Client: How does a small protein grip a surface dominated by lysines and polar side chains, with little exposed hydrocarbon? That is the problem at this site on an ArsR-family transcriptional regulator from Carboxydothermus.

Target: MEKLVNILKALADAHRLRLFLELTKREMGVCEAISLLGLSQPAVSHHLKVLKQAGLIKNEKQGKIIFYYATPEAVQLLEKELGGFLGKIRKLLETPVKPSPLREQPDLCEFLGFKKEVCEEGEEL

Starting minibinder: GYYTFFADNQDAADNLIAHVRDKDPNATIITTPDDDGGIMVEITSDADLYELDDLDDVDLLYVED

Modelled complex:
């Protein structure tokens, strides 16, 4: 779940989403990413760092030029985390949510070991 | 030249800055905190700082001559 949240945070920006999609097609240096996004160099470098820390892109240094690119490992990561998440929730397409046992057993909260403060909603002491 | 580094934490940023000052005492250094305790470090210097990418917990993001 933590890895999924980091991926979602990394892609929750229109510039980063556009940048990542382009990096799945071709490698880019920072100057090319600046041209793509129309942003300052520090802003672009920050976007690249965010994508890299999420595991979605890598860089390769050749002399003083740094190239950024997405990898097959990034696709595998996305399939595992996002695909896994979607797979878990697909059940709702076939089966309604399970009713809460609390509908028939109001004292279940205390039976499960929660303190009275947590369970007191709607009950008289 | 101009360099953009990312340091994973303040200790890594401090170590990077110390190495920069050893190579160029007059380098211009601007730091910007990032959300997860990391530090963006922008350096203007005529020294060759490319090898500082080898420091622990530091990543060279951009170089401009």
């Amino acid at each position: 779940m933590e890895k999924l949240v980091n991926i979602l945070k990394a892609l929750a920006d229109a510039h980063r989403l556009r940048l990542f999609l382009e990096l799945t097609k071709r490698e880019m240096g920072v100057c090319e990413a600046i041209s793509l996004l129309g942003l300052s160099q520090p802003a672009v470098s920050h976007h690249l760092k965010v994508l890299k820390q999420a595991g979605l892109i890598k860089n390769e240094k050749q002399g003083k030029i740094i190239f950024y690119y997405a990898t097959p490992e990034a696709v595998q990561l996305l399939e595992k985390e996002l695909g896994g998440f979607l797979g878990k929730i697909r059940k709702l397409l076939e089966t309604p949510v399970k009713p809460s046992p609390l509908r028939e057993q109001p004292d279940l909260c205390e039976f499960l070991g929660f303190k009275k403060e947590v369970c007191e909603e709607g009950e008289e002491l | 030249g101009y360099y953009t580094f990312f340091a994973d934490n303040q200790d890594a940023a401090d170590n990077l800055i110390a190495h920069v000052r050893d190579k160029d005492p007059n380098a211009t250094i601007i730091t910007t905190p990032d959300d997860d305790g990391g530090i963006m470090v922008e350096i203007t210097s005529d020294a060759d700082l490319y090898e500082l990418d080898d420091l622990d917990d530091v990543d060279l993001l951009y170089v401009e001559d």

Consultant: Lysine offers both a charged tip for salt bridges and a greasy stem to lean against. All structures and outcomes here are computed from modelled interfaces, not measured. Each variant is compared with the reference, the best design so far. Changes are always in the binder, and the residues they contact belong to the target.

Client: What about D8→E/Y50→Q? D8 grazes target Q53, while Y50 rests against G63 and K64 and hydrogen-bonds to the G63 backbone.

Consultant: Predicted binding is essentially unchanged, so the starting design remains the reference. E8 finds no lasting partner. Q50 keeps the hydrogen bond without the packing, suggesting the ring is dispensable.

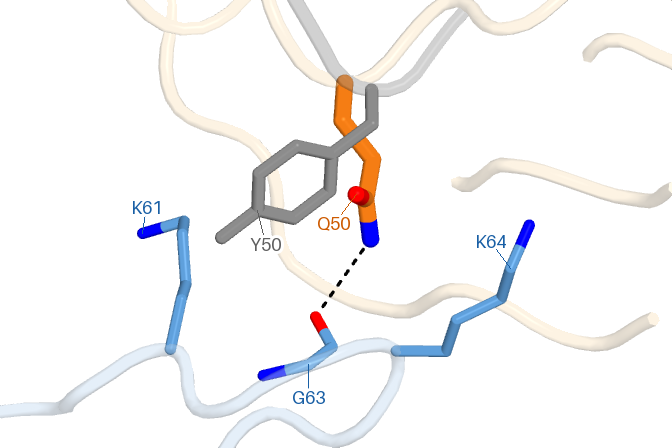
Y50→Q near target K61, G63 and K64, with the old side chain gray, the new one orange and target residues blue. These views use one predicted model apiece and draw its polar contacts as dashes; some don't hold up in repeat predictions, and the text doesn't count them.

Client: And D59→Q/L60→E/L61→A, in the fourth strand? D59 pairs with target K52 and K61, and L60 touches I66. L61 lies against K49, its backbone bonded to Y68.

Consultant: Predicted affinity falls sharply, and no reliable complex emerges. Losing salt bridges and hydrophobic contacts together may be too much.

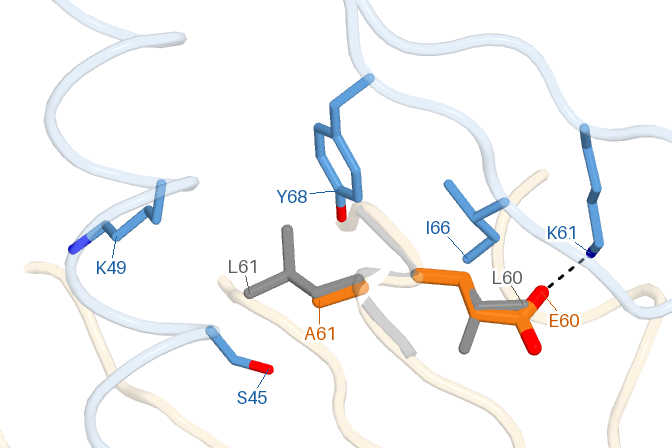
L60→E and L61→A near target K49, I66 and Y68.

Client: Suppose D59→Q comes with M40→Y instead? M40 sits against target S45 and H46.

Consultant: Predicted binding is weaker. Y40 contacts K49 and hydrogen-bonds to H46, while binder D34 loses its own bond to H46. Q59 makes a hydrogen bond to K52 in place of the salt bridges, probably a poor trade among lysines.

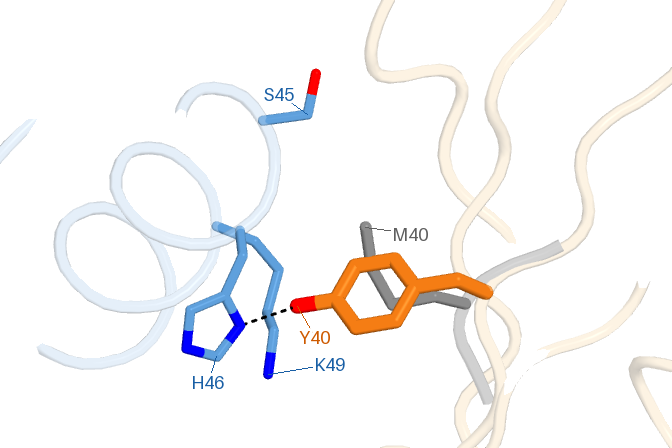
M40→Y near target S45, H46 and K49.

Client: Consider D34→L/E42→D/L61→G. D34 bonds to target H46 and K49, E42 brushes P42, and L61 adjoins K49 and Y68.

Consultant: The calculation strongly disfavors it and gives no dependable placement. Glycine may loosen the strand that bonds to Y68, though the other changes could contribute.

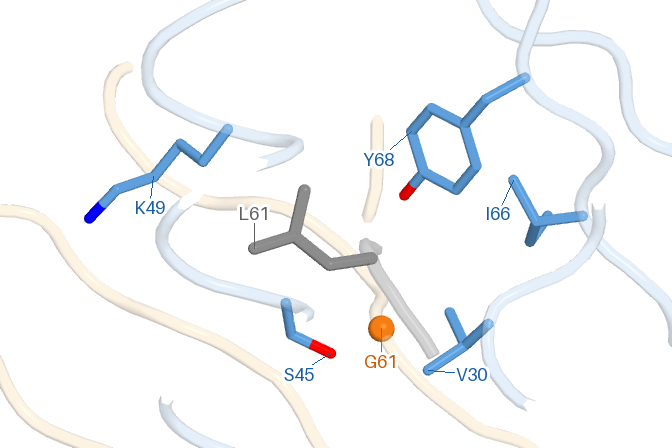
L61→G near target S45, K49 and Y68.

Client: How about F6→Y/D34→Y? F6 lies against target K49 and Q53, and D34 has those polar links to H46 and K49.

Consultant: Predicted affinity rises, and this becomes the reference. Both tyrosines meet H46, and Y6 still touches K49. Binder M40 gains contact with P42, and D59 forms a salt bridge to K49. Covering the histidine may help, with D59 taking over the charge pairing.

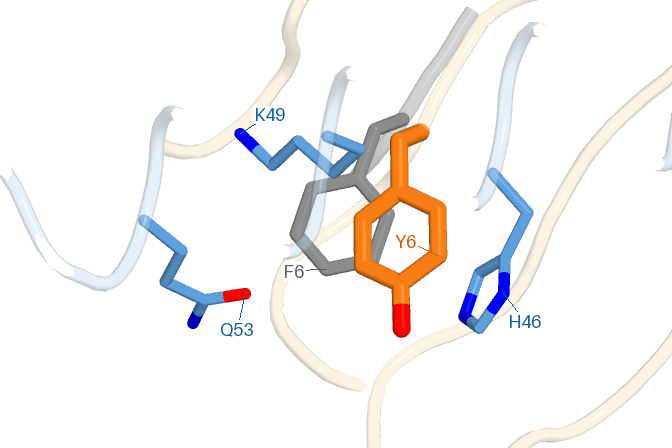
F6→Y near target H46, K49 and Q53.

Client: What follows from E42→Q/D53→Q? E42 now rests on target P42, and D53 both packs and forms a salt bridge with K61.

Consultant: Predicted binding is stronger, so both changes carry forward. The glutamines keep the packing, but the salt bridge goes. These contacts do not explain the gain.

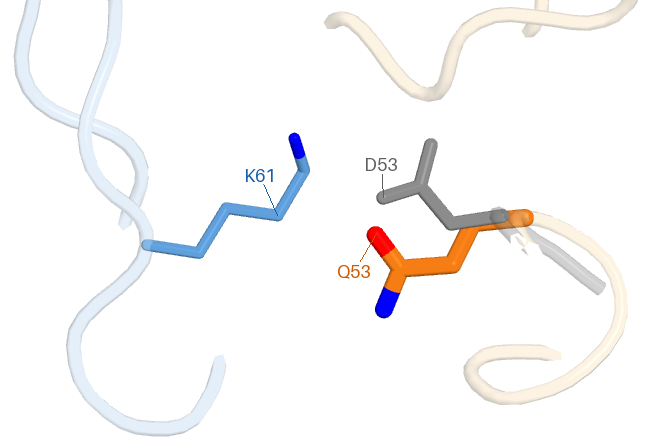
D53→Q beside target K61.

Client: Take T4→A/D48→G. T4 hydrogen-bonds to target Q41, and D48, in a loop, pairs with K64.

Consultant: Predicted affinity drops steeply. A4 hardly reaches Q41, and G48 has no persistent contact. Either lost polar link could be responsible.

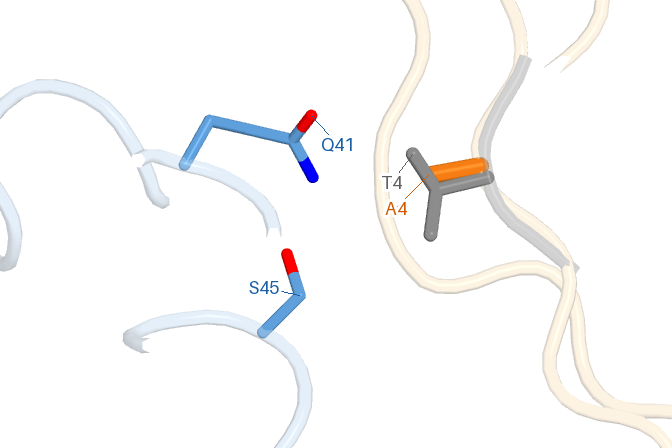
T4→A near target Q41 and S45.

Client: And Y34→R/M40→S/Q53→I? Y34 covers target H46, M40 spans P42, S45 and H46, and binder Q53 leans on K61.

Consultant: Predicted binding is much weaker, with no trustworthy arrangement. Serine probably leaves a gap over the target helix, and arginine brings positive charge toward a positive surface.

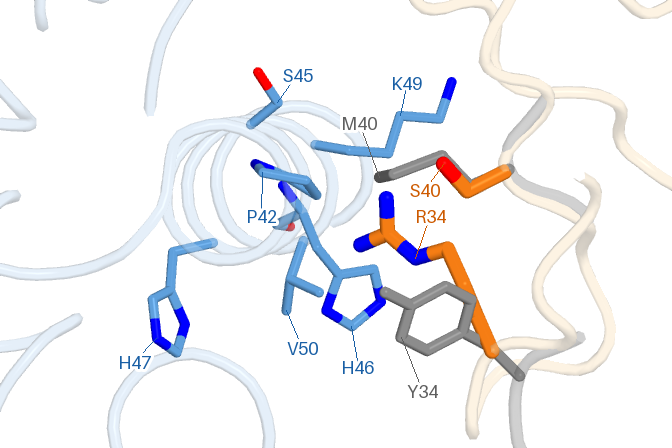
Y34→R and M40→S, overlaid on the reference pose, near target P42, S45, H46 and K49.

Client: What of D59→N/L60→A/Y62→K? D59 bridges to target K49 and K52, L60 touches K61 and I66, and Y62 lies against V30 and Q41.

Consultant: It is heavily disfavored by the calculation, and the binder's position is uncertain. The strand loses an acid and hydrophobic bulk while gaining a lysine, all plausibly costly here.

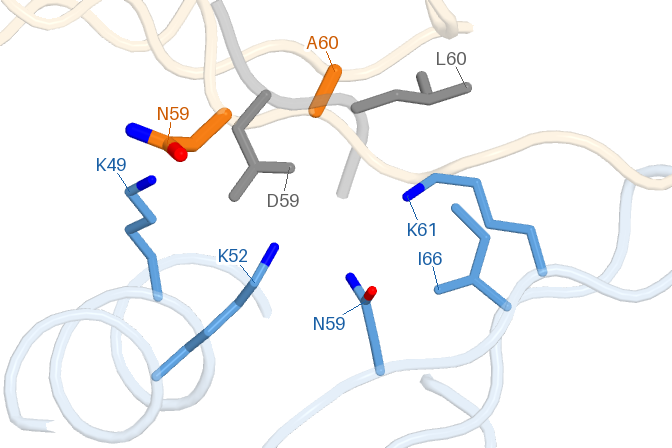
D59→N and L60→A, overlaid on the reference pose, near target K49, K52, K61 and I66.

Client: Then Y6→W/D36→P/Y50→F? Y6 contacts target H46 and K49, and D36 skims target Q53. Y50 touches K61 and bonds to the G63 backbone.

Consultant: Predicted affinity falls a long way. W6 keeps the same neighbors, F50 retains K61 but loses the hydrogen bond, and P36 makes no stable contact. Tryptophan's bulk or proline's rigidity might matter, but the contacts leave the cause open.

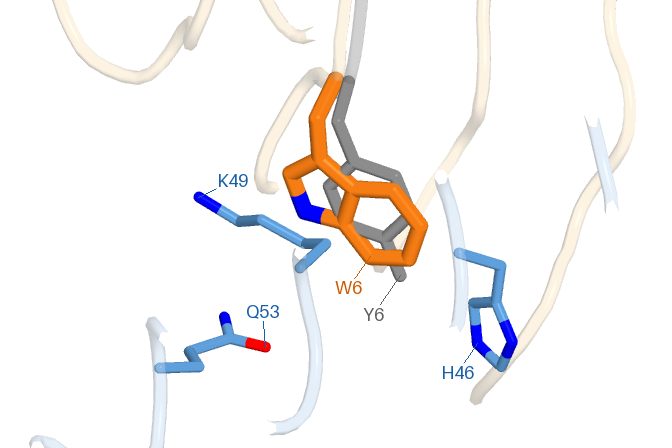
Y6→W near target H46, K49 and Q53.

Client: How does L61→A/V63→I fare? L61 nestles against target S45 and K49, with its backbone bonded to Y68, and V63 touches K64.

Consultant: Predicted binding is far weaker, without a credible docked structure. Alanine could still make the backbone bond, so leucine's side chain may matter, although L61 never changes alone.

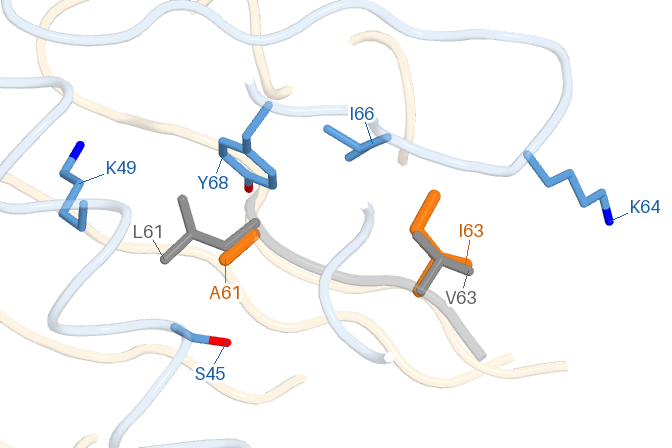
L61→A and V63→I near target S45, K49, K64 and Y68.

Client: And D48→L/Y62→A? D48 pairs with target K64, and Y62 covers V30 and Q41.

Consultant: The calculation disfavors this by a wide margin and cannot place the binder reliably. Alanine would uncover a scarce hydrophobic patch, and leucine cannot make the salt bridge.

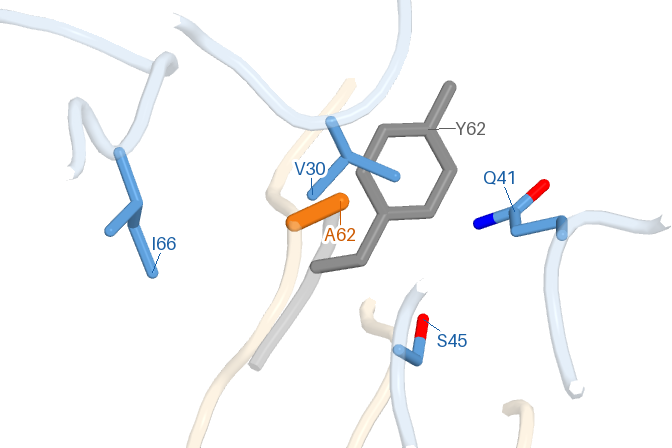
Y62→A near target V30 and Q41.

Client: What about Y6→M/Y50→M/Q53→D? Y6 rests on target H46 and K49, Y50 meets K61 and the G63 backbone, and binder Q53 touches K61.

Consultant: Predicted affinity rises, making this the reference. M6 keeps the same partners, M50 moves to K64 without the G63 bond, and D53 regains the K61 salt bridge. Binder M40, Q42 and L60 lose contact with S45, P42 and K61, respectively. Flexible methionines may suit lysine stems. Aspartate is not clearly the cause, since an earlier favored variant removes it.

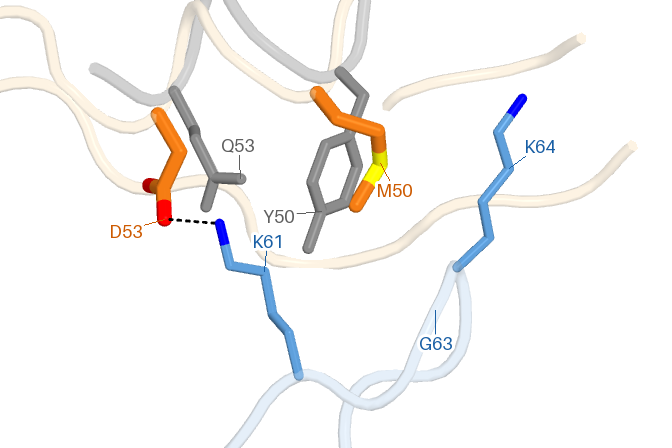
Y50→M and Q53→D near target K61, G63 and K64.

Client: Consider T4→L/D36→Y/Y62→I. T4 bonds to target Q41, D36 just reaches H46, and Y62 sits on V30 and Q41.

Consultant: Predicted binding is much weaker, and no convincing complex forms. Leucine's side chain cannot hydrogen-bond, and isoleucine may not replace a broad, flat ring.

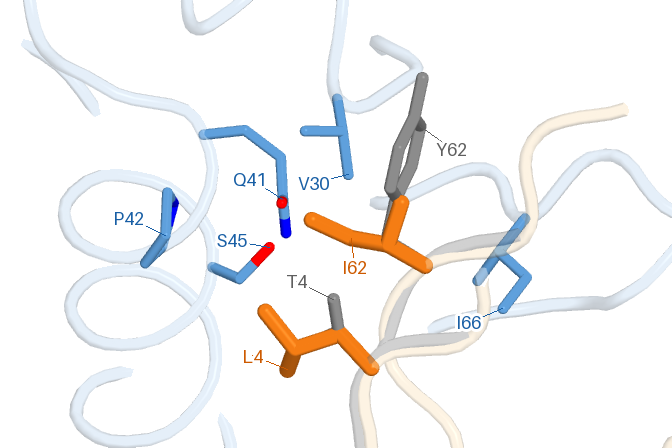
T4→L and Y62→I, overlaid on the reference pose, near target V30 and Q41.

Client: What if those partners of target Q41 become amides, with T4→N/Y62→Q?

Consultant: Predicted affinity again falls sharply, leaving the placement unresolved. Both can hydrogen-bond, so polarity alone seems insufficient. Shape probably matters around Q41 and V30.

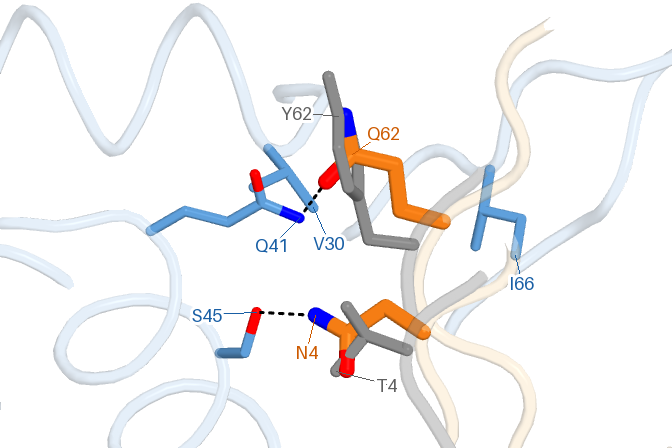
T4→N and Y62→Q near target V30 and Q41.

Client: And Y2→S/Y34→R? Y2 lies against target Q41 and hydrogen-bonds to it, while Y34 covers H46.

Consultant: This is strongly disfavored by the calculation, with no well-defined complex. Serine keeps a hydroxyl but probably lacks the reach, and arginine may again be repelled by nearby lysines.

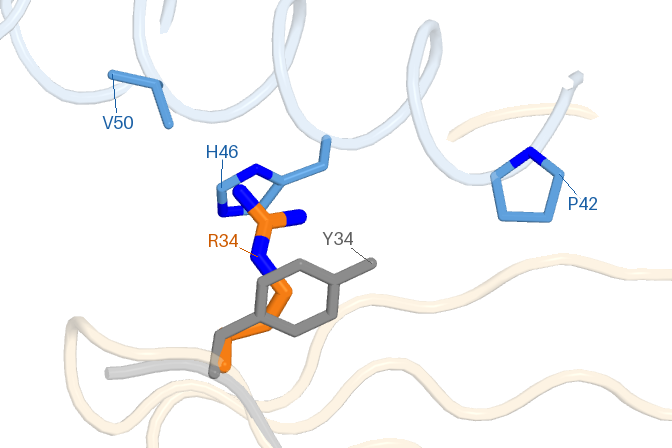
Y34→R, overlaid on the reference pose, near target P42, H46 and V50.

Client: Which design comes out best overall?

Consultant: The one carrying F6→M/D34→Y/E42→Q/Y50→M relative to the start. Its predicted binding is far stronger, and its interface is modelled with confidence.

Best design: GYYTFMADNQDAADNLIAHVRDKDPNATIITTPYDDGGIMVQITSDADLMELDDLDDVDLLYVED

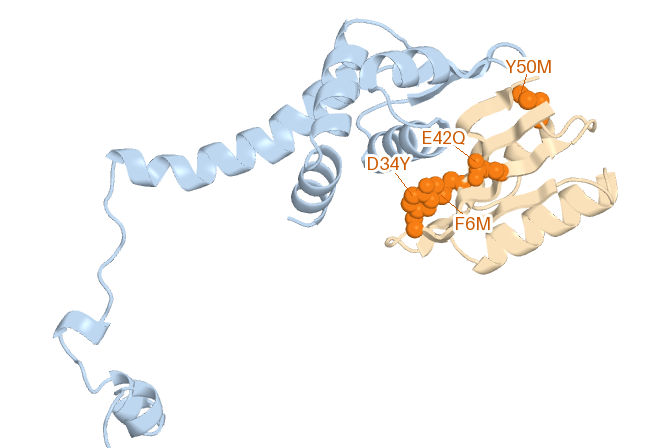
The whole final complex, with the target pale blue, the binder pale orange and side chains that differ from the start as orange spheres.

Client: So what does this target want from a binder?

Consultant: The predictions favor keeping the fourth strand's mix of acid and hydrocarbon: binder D59 pairing with target K49 and K52, L60 on I66, L61 against S45 and K49 with its backbone bonded to Y68, and Y62 over V30 and Q41. They also favor hydrogen bonds from binder Y2 and T4 to target Q41, and uncharged, fairly large side chains around target H46, supplied by M6, Y34 and M40. At the target's K61 and K64, binder M50 and V63 provide packing and D53 and D65 provide charge, though glutamine also serves at position 53.

The calculation disfavors variants that shrink the strand's hydrophobic residues, neutralize D59, replace T4, D48 or Y62, or add positive charge. Because the changes come in groups, these preferences are inferences rather than isolated effects.